# An antibody interface on the helices and loop of a DUF86 protein

A single tryptophan stands out among the many charged residues of the site examined here, which spans helices and a short loop of a bacterial DUF86 domain-containing protein. The binder is an antibody Fv. All structures and binding effects described below are computational predictions, not measurements.

Target sequence: MKHNKVYLSNILDAIDRILDYTEGISQKEFKENNMIQDAVVRNFEIIGEATKNISSDLRDENKHIPWKNMAGMRDKLIHNYMGVDLDAVWNTIHDILPSLRKDISDLLNKN

Starting design: VH: EVTLKESGPALVKPTQTLTLTCTFSGFSLSTSAMNVGWIRQPPGKALEWLANINRYRPNSYNPSLKNRLTISKDTSKNQVVLTMTNMDPVDTATYYCARVYARRSDVWGQGTMVTVSS VL: DIQMTQSPSSLSASVGDRVTITCLASEDVEKGLAWYQQKPGKAPKLLIYAADKLESGVPSRFSGSGSGTDYTLTISSLQPEDFATYYCQQHVRTSVTFGGGTKVEIK

The predicted pose of the binder on its target:
């Protein structure tokens, strides 16, 4: 129960690292830079792992947050025979993470 | 509530160095992906981006002005400072600071008018 | 450096009109495009980010569309408070570029 704040903080920090690492680069540059790709993928794994440790009570109180999608982020973005789906990763960064960050930050500030 | 406020001189003489300070609240440069940038607008003209603080990369500058601009931060004071050298009357503008978040400026200061004249 | 060309530079419209503003980039900006509204004497206000995402608190009559180099801001039914200057902005690279602005005036 007291661990929810730790996991929410870990999620927020991982989102912030992804947004910082990709600030000011194009999709083409992202797809050509394995180091940034690896750093981004690692932080999506952290998000997934931390989400799995959030209590069911907190998840049930905040159903507007896509907990299941967050917990499965690695599996969604990494295909076994193709490696990393770089287009899906890129779209998640720019279409999903900004609003998700706001939701997690609001939740962390309430607790 | 997120707020930003620009401060600095209203009048500078040509060739002088302009120093502007952005003081902000409601977010932290040390614990978030939120950053600060500077934009200016000459009277009756379009917005022109000047510089951004970056966390994991070198700070970003407008290429046409980069030799004149320096941006720095004081995370403990929630301040970002812009320095612009060799001011000229064409640099007369309203100067804004804004929060930069996920490739957009989502919260803006009210702006400060800087006039460059002898 | 990516050049952003807005058109028209100004337009006159009546309350209730559908207004369309275009923004053309000199190269693919990959939907890394935002739209701002600015009223006289005021700071710009963010309306749209990522080409088509509506900022929180912005009325649903505002919408964005486009991809590649061609982007559009649409106001489906112009209201009195919408008379302002509108700017597009790209942030795909390390440098940021604004369009020249479109002034929307009451007819």
């Amino acid at each position: 129960m007291k661990h929810n704040k730790v996991y929410l903080s870990n999620i927020l920090d991982a989102i912030d690292r992804i947004l910082d690492y990709t600030e000011g680069i194009s999709q083409k540059e992202f797809k050509e830079n394995n180091m940034i790709q690896d750093a981004v993928v690692r932080n999506f794994e952290i998000i997934g792992e931390a989400t799995k440790n959030i209590s069911s009570d907190l998840r049930d109180e905040n159903k507007h947050i896509p907990w299941k999608n967050m917990a499965g982020m690695r599996d969604k973005l990494i295909h076994n025979y193709m490696g990393v789906d770089l287009d899906a990763v890129w779209n998640t960064i720019h279409d999903i993470l900004p609003s998700l960050r706001k939701d997690i930050s609001d939740l962390l500030n309430k607790n | 509530e997120v707020t930003l406020k620009e401060s600095g001189p209203a009048l500078v003489k040509p060739t002088q160095t302009l120093t502007l300070t952005c003081t902000f609240s409601g977010f932290s440069l040390s614990t978030s992906a939120m950053n600060v940038g500077w934009i200016r607008q000459p009277p009756g003209k379009a917005l022109e981006w000047l510089a951004n603080i970056n966390r994991y990369r070198p700070n970003s500058y407008n290429p046409s002005l980069k030799n004149r601009l320096t941006i720095s931060k004081d995370t403990s004071k929630n301040q970002v400072v812009l320095t612009m050298t060799n001011m000229d009357p064409v640099d007369t503008a309203t100067y804004y600071c804004a929060r930069v978040y996920a490739r957009r400026s989502d919260v803006w200061g009210q702006g400060t008018m800087v006039t460059v004249s002898s | 450096d990516i050049q952003m060309t807005q058109s028209p530079s100004s337009l006159s419209a009546s309350v209730g009109d559908r207004v369309t503003i275009t923004c053309l980039a000199s190269e693919d900006v990959e939907k890394g495009l935002a739209w701002y509204q600015q009223k006289p004497g005021k700071a710009p206000k963010l309306l749209i980010y990522a080409a088509d995402k509506l900022e929180s608190g912005v009325p649903s009559r505002f919408s964005g569309s486009g991809s590649g180099t061609d982007y559009t801001l649409t106001i489906s039914s112009l209201q009195p408070e919408d008379f302002a200057t509108y700017y597009c902005q790209q942030h795909v690279r390390t440098s940021v570029t604004f369009g020249g602005g479109t002034k929307v005036e009451i007819k």

Binder residues carry the prefix HC for the heavy chain or LC for the light chain, and numbering runs sequentially along each chain. Each candidate is made from the best design so far and compared with it.

In the starting model, the heavy chain covers target D16, L19, D20 and Y21 on one helix, and H94, P98 and R101 near the target's C-terminus. The light chain mainly follows the target loop from E23 to S26 and the adjoining Q27.

## The loop and its flanking helices

The first candidate carries HC N35S, and its predicted affinity is severely compromised. HC N35, in CDR-H1, only grazes target D20, yet with serine the antibody cannot be placed reliably on the target. So slight a contact does not explain so large a loss. The starting design is retained.

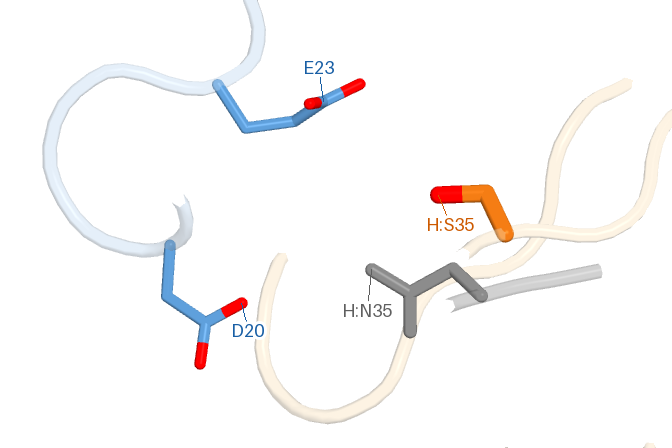
HC N35S beside target D20 and E23, with the old side chain in gray, the new one in orange and target residues in blue. Dashes in these pictures mark polar contacts in a single prediction; the text follows the consensus of the predictions, so the two can differ.

For HC R103E with LC H91Q, the computed verdict is strongly unfavorable. HC R103 in CDR-H3 rests against target H94 and hydrogen-bonds to it, while LC H91 in CDR-L3 does the same with target E23. The candidate has no dependable binding geometry. Reversing a positive charge near an acidic surface is a plausible cause, but the two substitutions cannot be separated, and neither is kept.

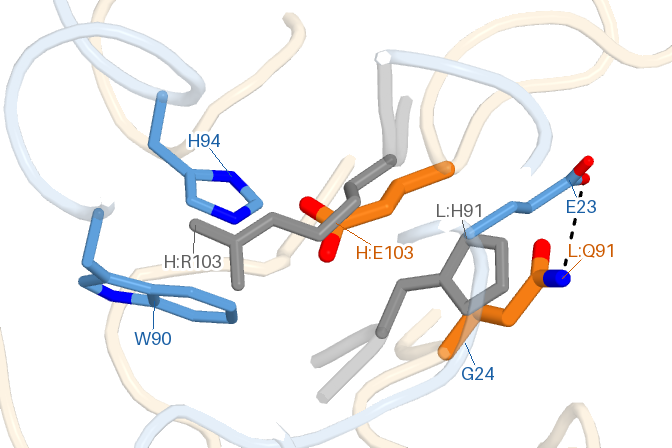
HC R103E and LC H91Q with target E23, G24, W90 and H94.

The candidate combining LC G32F and LC R93G is expected to gain affinity. LC G32 in CDR-L1 makes no consistent contact, whereas phenylalanine lies against target W90 and H94, whose rings suit an aromatic partner. In CDR-L3, LC R93 brushes target G24 and S26, and glycine retains only the faint contact with G24.

Elsewhere, HC R103 leaves target H94 to hydrogen-bond with the backbone of target T22 and I25, and LC H91 loses its hydrogen bond to target E23. The aromatic packing is an attractive explanation, although the gain belongs to the pair. Both substitutions enter the best design so far.

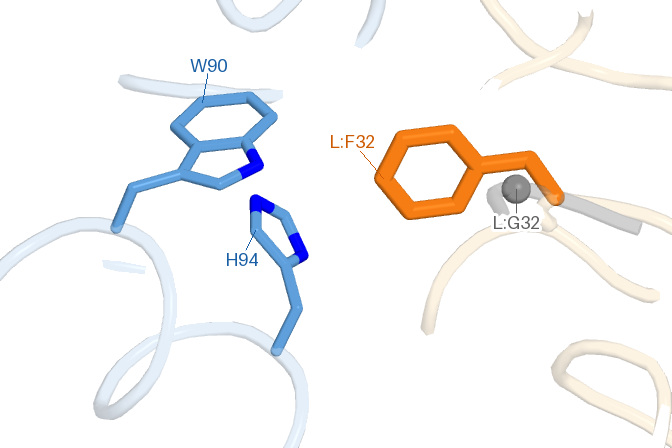
LC G32F with target W90 and H94.

With HC R57H and LC E30D, predicted affinity is compromised. In CDR-H2, histidine preserves the arginine's contact with target I25, reaches I36 and hydrogen-bonds to the backbone of Y21. In CDR-L1, however, LC E30 had lain against target S26 and Q27 and bonded to the Q27 backbone, while the shorter aspartate merely skims Q27 and N91. The antibody also shifts, and HC M34 loses target R101. The new contacts apparently fail to repay these losses, and the pair is dropped.

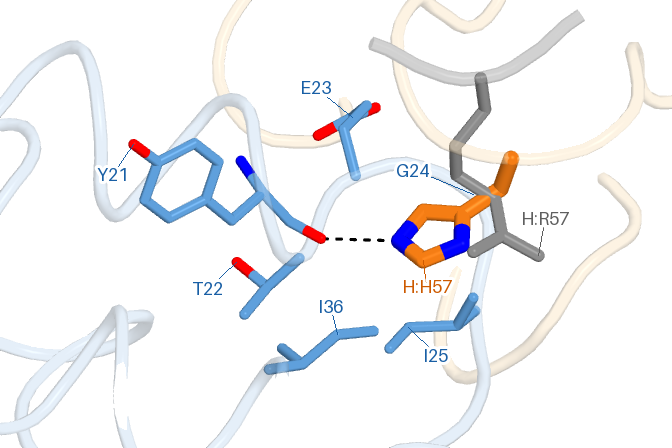
HC R57H with target Y21 through I25 and I36.

## The helical face and the loop backbone

Looking at HC Y101M, the modelled verdict is strongly unfavorable. This CDR-H3 tyrosine sits against target L19, P98 and R101 and hydrogen-bonds to the P98 backbone. Methionine yields no trustworthy complex. Leucine, proline and the aliphatic stem of arginine offer a nonpolar surface, which a flat ring probably covers better than a flexible chain. Tyrosine stays.

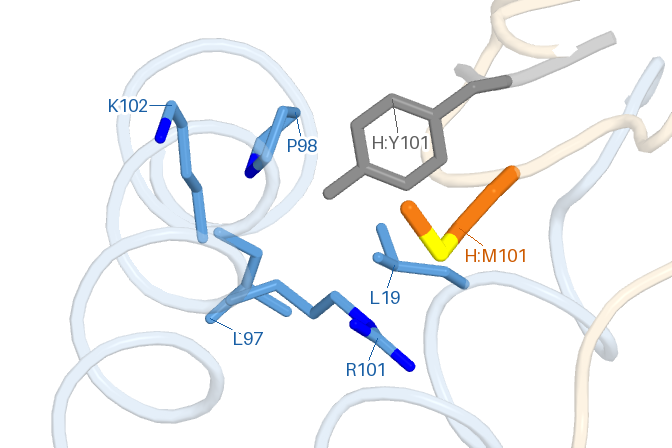
HC Y101M with target L19, L97, P98, R101 and K102.

The candidate with HC R104K and LC G93E is predicted to lose much of its affinity. HC R104 in CDR-H3 has only a marginal contact with target P98, as LC G93 does with target G24, but the substituted antibody finds no settled orientation. Those contacts do not account for the result, although an added carboxylate may be unwelcome near the target's acidic residues. Neither substitution is kept.

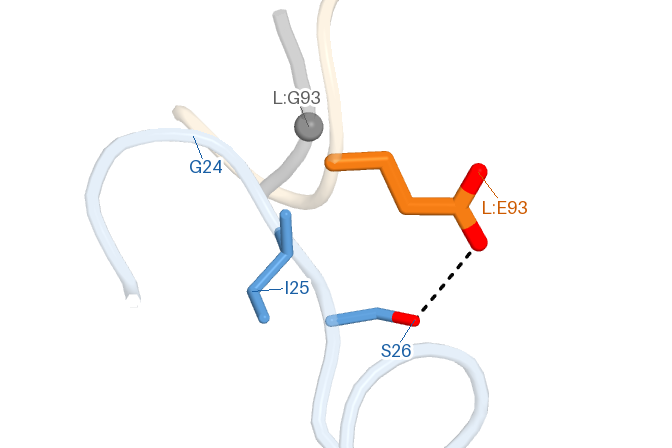
LC G93E with target G24, I25 and S26.

Computed affinity for HC R103E with HC R104Y is severely compromised. HC R103 donates hydrogen bonds to the backbone of target T22 and I25, a role that glutamate cannot fill, while HC R104 scarcely reaches target P98. No reliable complex emerges. Loss of the donor is a reasonable explanation, though the bulky tyrosine may contribute, and both arginines remain.

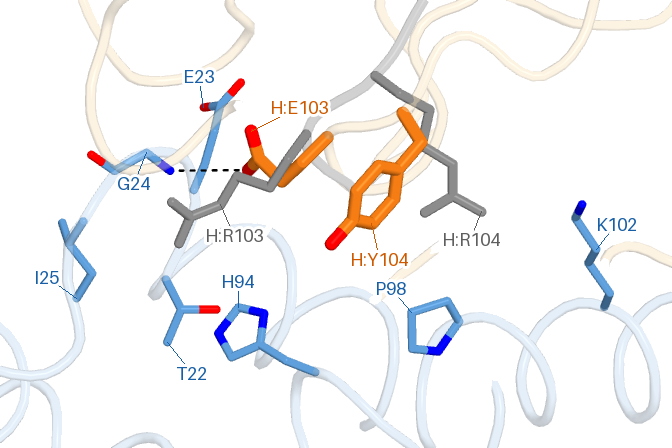
HC R103E and HC R104Y with target T22 through I25, H94, P98 and K102.

For HC A33L, the predicted verdict is strongly unfavorable. HC A33 in CDR-H1 fits against target D16 and L19, close enough for its own backbone to hydrogen-bond with D16. With leucine, the binding arrangement becomes uncertain. The close approach to the helix probably leaves room for little more than a methyl group, and alanine is retained.

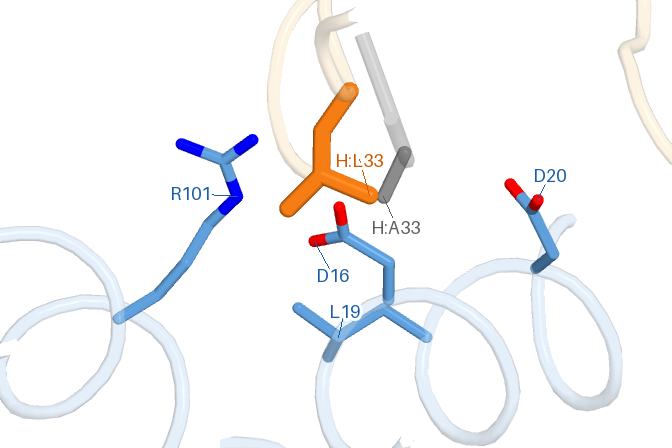
HC A33L with target D16, L19, D20 and R101.

The candidate pairing HC Y56F with HC R103E is expected to lose affinity heavily. Beforehand, HC Y56 in CDR-H2 leans on target D20 and Y21, and HC R103 holds the backbone of target T22 and I25. Afterwards, no contacts can be assigned with confidence, and the pair is discarded. Removing a hydroxyl is chemically the milder change. Suspicion falls on HC R103E, which is common to three poor candidates, although none tests it alone.

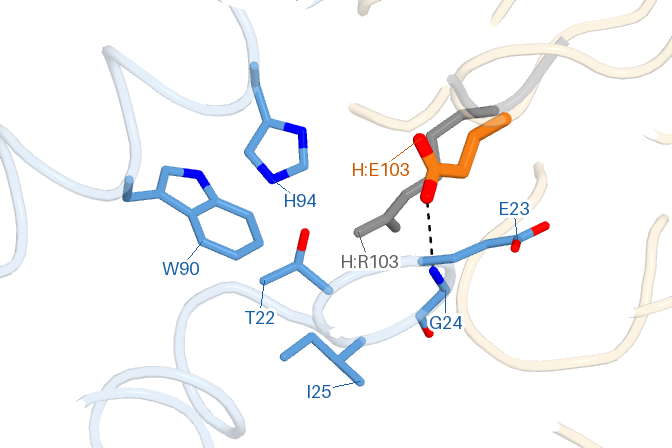
HC R103E with target T22 through I25, W90 and H94.

## The CDR-L1 and CDR-H2 flanks

Predicted affinity for LC E30H is severely compromised. Glutamate runs along target S26 and Q27 and hydrogen-bonds to the Q27 backbone, whereas histidine gives no well-defined complex. Target Q27 begins a helix, where exposed backbone amides commonly welcome a carboxylate. A largely neutral ring would be a poor replacement, which may explain the loss. Glutamate is kept.

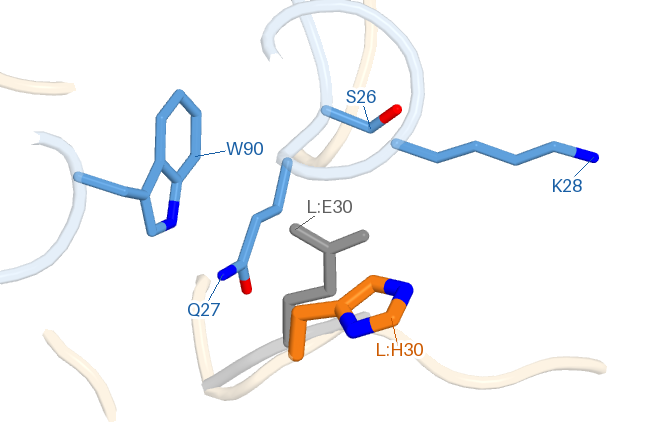
LC E30H, laid onto the earlier design's pose, with target S26, Q27, K28 and W90.

Looking at HC Y56I, the computed verdict is favorable. Isoleucine contacts target D20 and Y21 just as tyrosine does, so an aromatic ring is unnecessary here. The additions lie elsewhere: HC R57 now rests against target E23, and LC H91 regains its hydrogen bond to that residue. The compact, branched side chain may let the antibody settle more closely around the loop. This candidate becomes the best design so far.

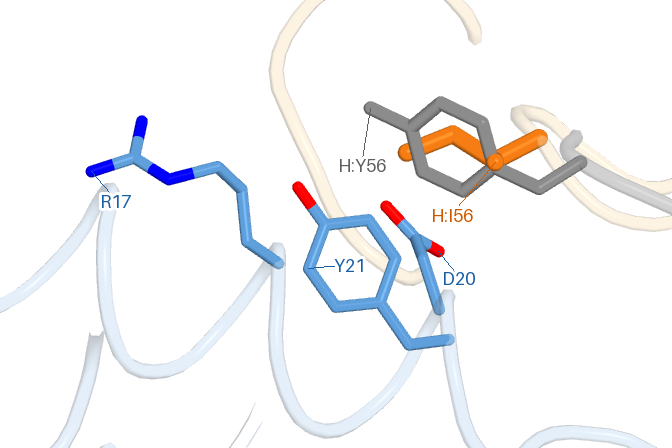
HC Y56I with target R17, D20 and Y21.

## The surface around target L19 and D20

The HC Y101I candidate is predicted to suffer a large loss of affinity. Isoleucine keeps the contact with target R101 but gives up L19 and P98, together with the hydrogen bond to the P98 backbone. It appears too short to bridge the helices as the ring does, and is not retained. The same exchange of side chains thus has opposite effects at HC 56 and HC 101.

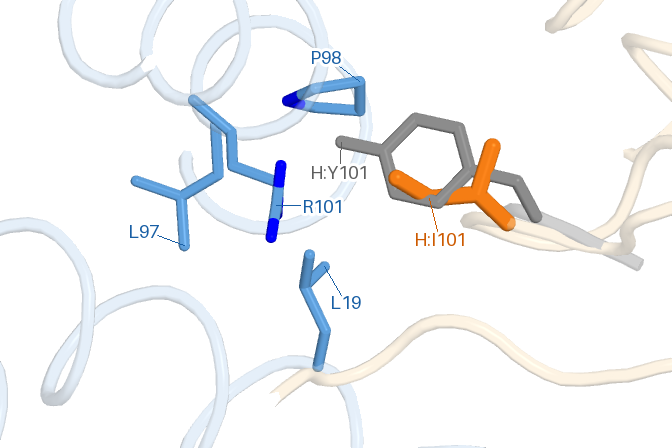
HC Y101I with target L19, L97, P98 and R101.

For HC Y101L, modelled affinity is severely compromised. In place of the tyrosine's contacts with target L19, P98 and R101, there is no credible bound arrangement, so tyrosine again stays. Methionine, isoleucine and leucine together suggest that hydrophobicity alone is insufficient and that the shape of the side chain matters.

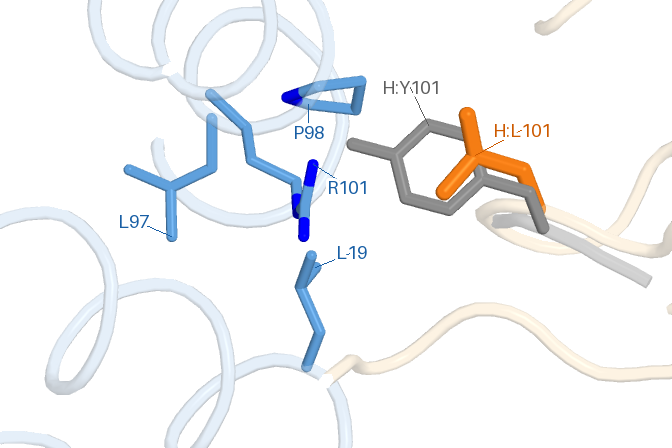
HC Y101L with target L19, L97, P98 and R101.

Taking HC A33N and HC R55H together, the predicted verdict is strongly unfavorable. HC A33 nestles against target D16 and L19, while HC R55 in CDR-H2 lies against target D20 and forms a salt bridge with it. The candidate cannot be positioned with confidence and is set aside. Asparagine may crowd the helix, and histidine lacks the reach and dependable charge of arginine, so either could be responsible.

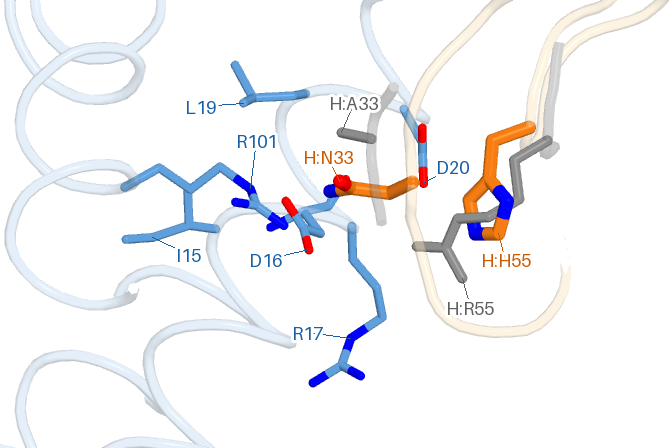
HC A33N and HC R55H, laid onto the earlier design's pose, with target D16, L19, D20 and R101.

## The loop and the adjoining nonpolar patch

The HC N35S candidate, made from the best design so far, is expected to gain affinity. Asparagine and serine both make only glancing contact with target E23, and LC H91 loses its hydrogen bond to that residue, so the contacts do not explain the gain. Serine is carried forward. The same substitution is highly damaging in the starting design, which lacks LC G32F, LC R93G and HC Y56I, suggesting that its effect depends on the surrounding sequence.

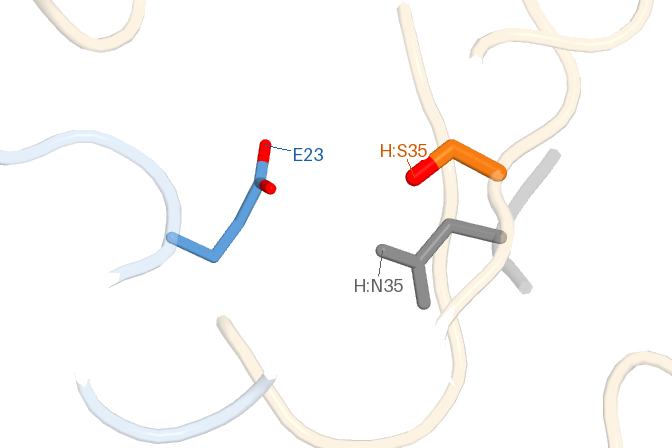
HC N35S with target E23.

Computed affinity for HC I56R with HC R103F is severely compromised. HC I56 had rested on target D20, and HC R103 had bonded to the backbone of target T22 and I25. The new pair produces no reliable placement. Arginine might seem a natural partner for target D20, but phenylalanine cannot donate side-chain hydrogen bonds, and any benefit at HC 56 could be masked. Neither substitution is kept.

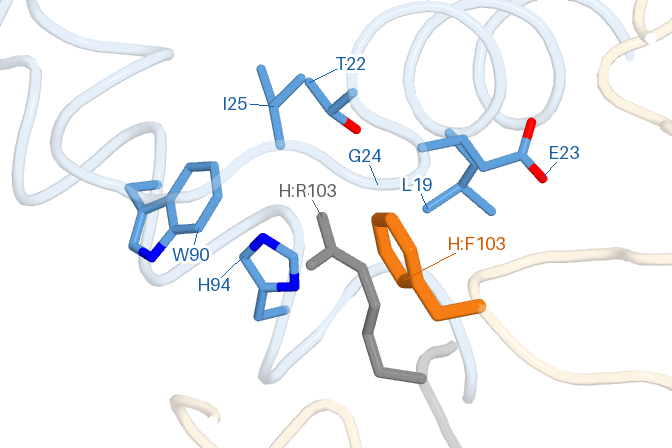
HC R103F with target L19, T22 through I25, W90 and H94.

For HC Y101F with LC G93R, the modelled verdict is favorable. Phenylalanine preserves the packing against target L19, P98 and R101 without the hydrogen bond to P98, implying that the ring matters more than the hydroxyl. LC 93 returns to its starting arginine, which now lies against target E29, where glycine had only grazed G24. Its charge suits that acidic neighbor, although no salt bridge is modelled. The contributions are not separated, and both substitutions join the best design so far.

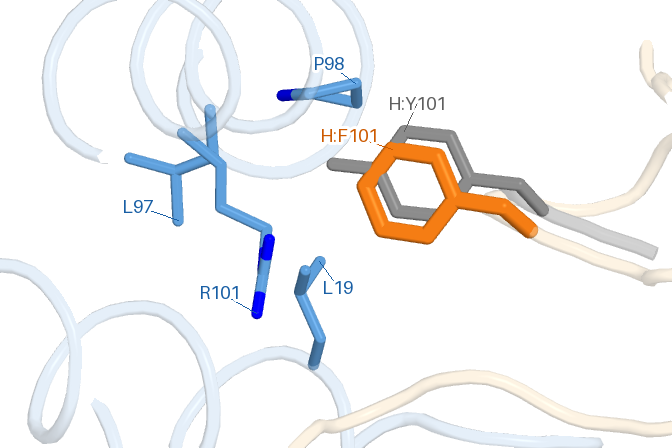
HC Y101F with target L19, L97, P98 and R101.

The candidate carrying HC F101W and LC E30Y is predicted to lose affinity sharply. It replaces both the phenyl ring against target L19, P98 and R101 and the glutamate that follows target S26 and bonds to the Q27 backbone. No convincing complex results. Tryptophan may be too large, but tyrosine also removes a carboxylate whose replacement by histidine is damaging on its own. The pair is rejected.

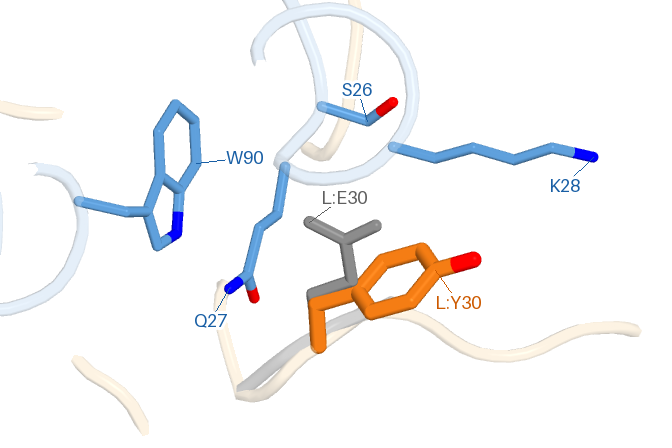
LC E30Y, laid onto the earlier design's pose, with target S26, Q27, K28 and W90.

## The interface as a whole

The best design overall differs from the start by HC N35S, HC Y56I, HC Y101F and LC G32F. It is predicted to bind far better than the starting design, and its interface is modelled with confidence.

Final design: VH: EVTLKESGPALVKPTQTLTLTCTFSGFSLSTSAMSVGWIRQPPGKALEWLANINRIRPNSYNPSLKNRLTISKDTSKNQVVLTMTNMDPVDTATYYCARVFARRSDVWGQGTMVTVSS VL: DIQMTQSPSSLSASVGDRVTITCLASEDVEKFLAWYQQKPGKAPKLLIYAADKLESGVPSRFSGSGSGTDYTLTISSLQPEDFATYYCQQHVRTSVTFGGGTKVEIK

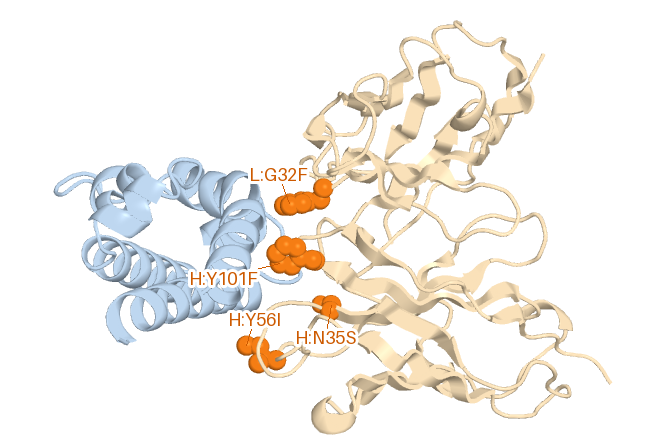
The final complex, with the target in pale blue, the binder in pale orange and side chains that differ from the start as orange spheres.

On the helices, the predictions favor a six-membered aromatic ring at HC 101 across target L19, P98 and R101, and phenylalanine at LC 32 against target W90 and H94, although both phenylalanines enter with a partner substitution. They also favor a small alanine at HC 33 beside target D16, with arginine at HC 55 and a compact isoleucine at HC 56 meeting target D20.

Around the loop, the preferred designs engage the target backbone, using arginine at HC 103 for T22 and I25 and glutamate at LC 30 for Q27. Arginine at LC 93 is compatible with target E29, while serine at HC 35 helps only in the later sequence background.

The predictions argue most directly against nonaromatic side chains at HC 101, added bulk at HC 33 and histidine at LC 30. Paired substitutions also discourage shortening LC E30, replacing HC R55 or HC R103, and adding negative charge beside the target's acidic loop.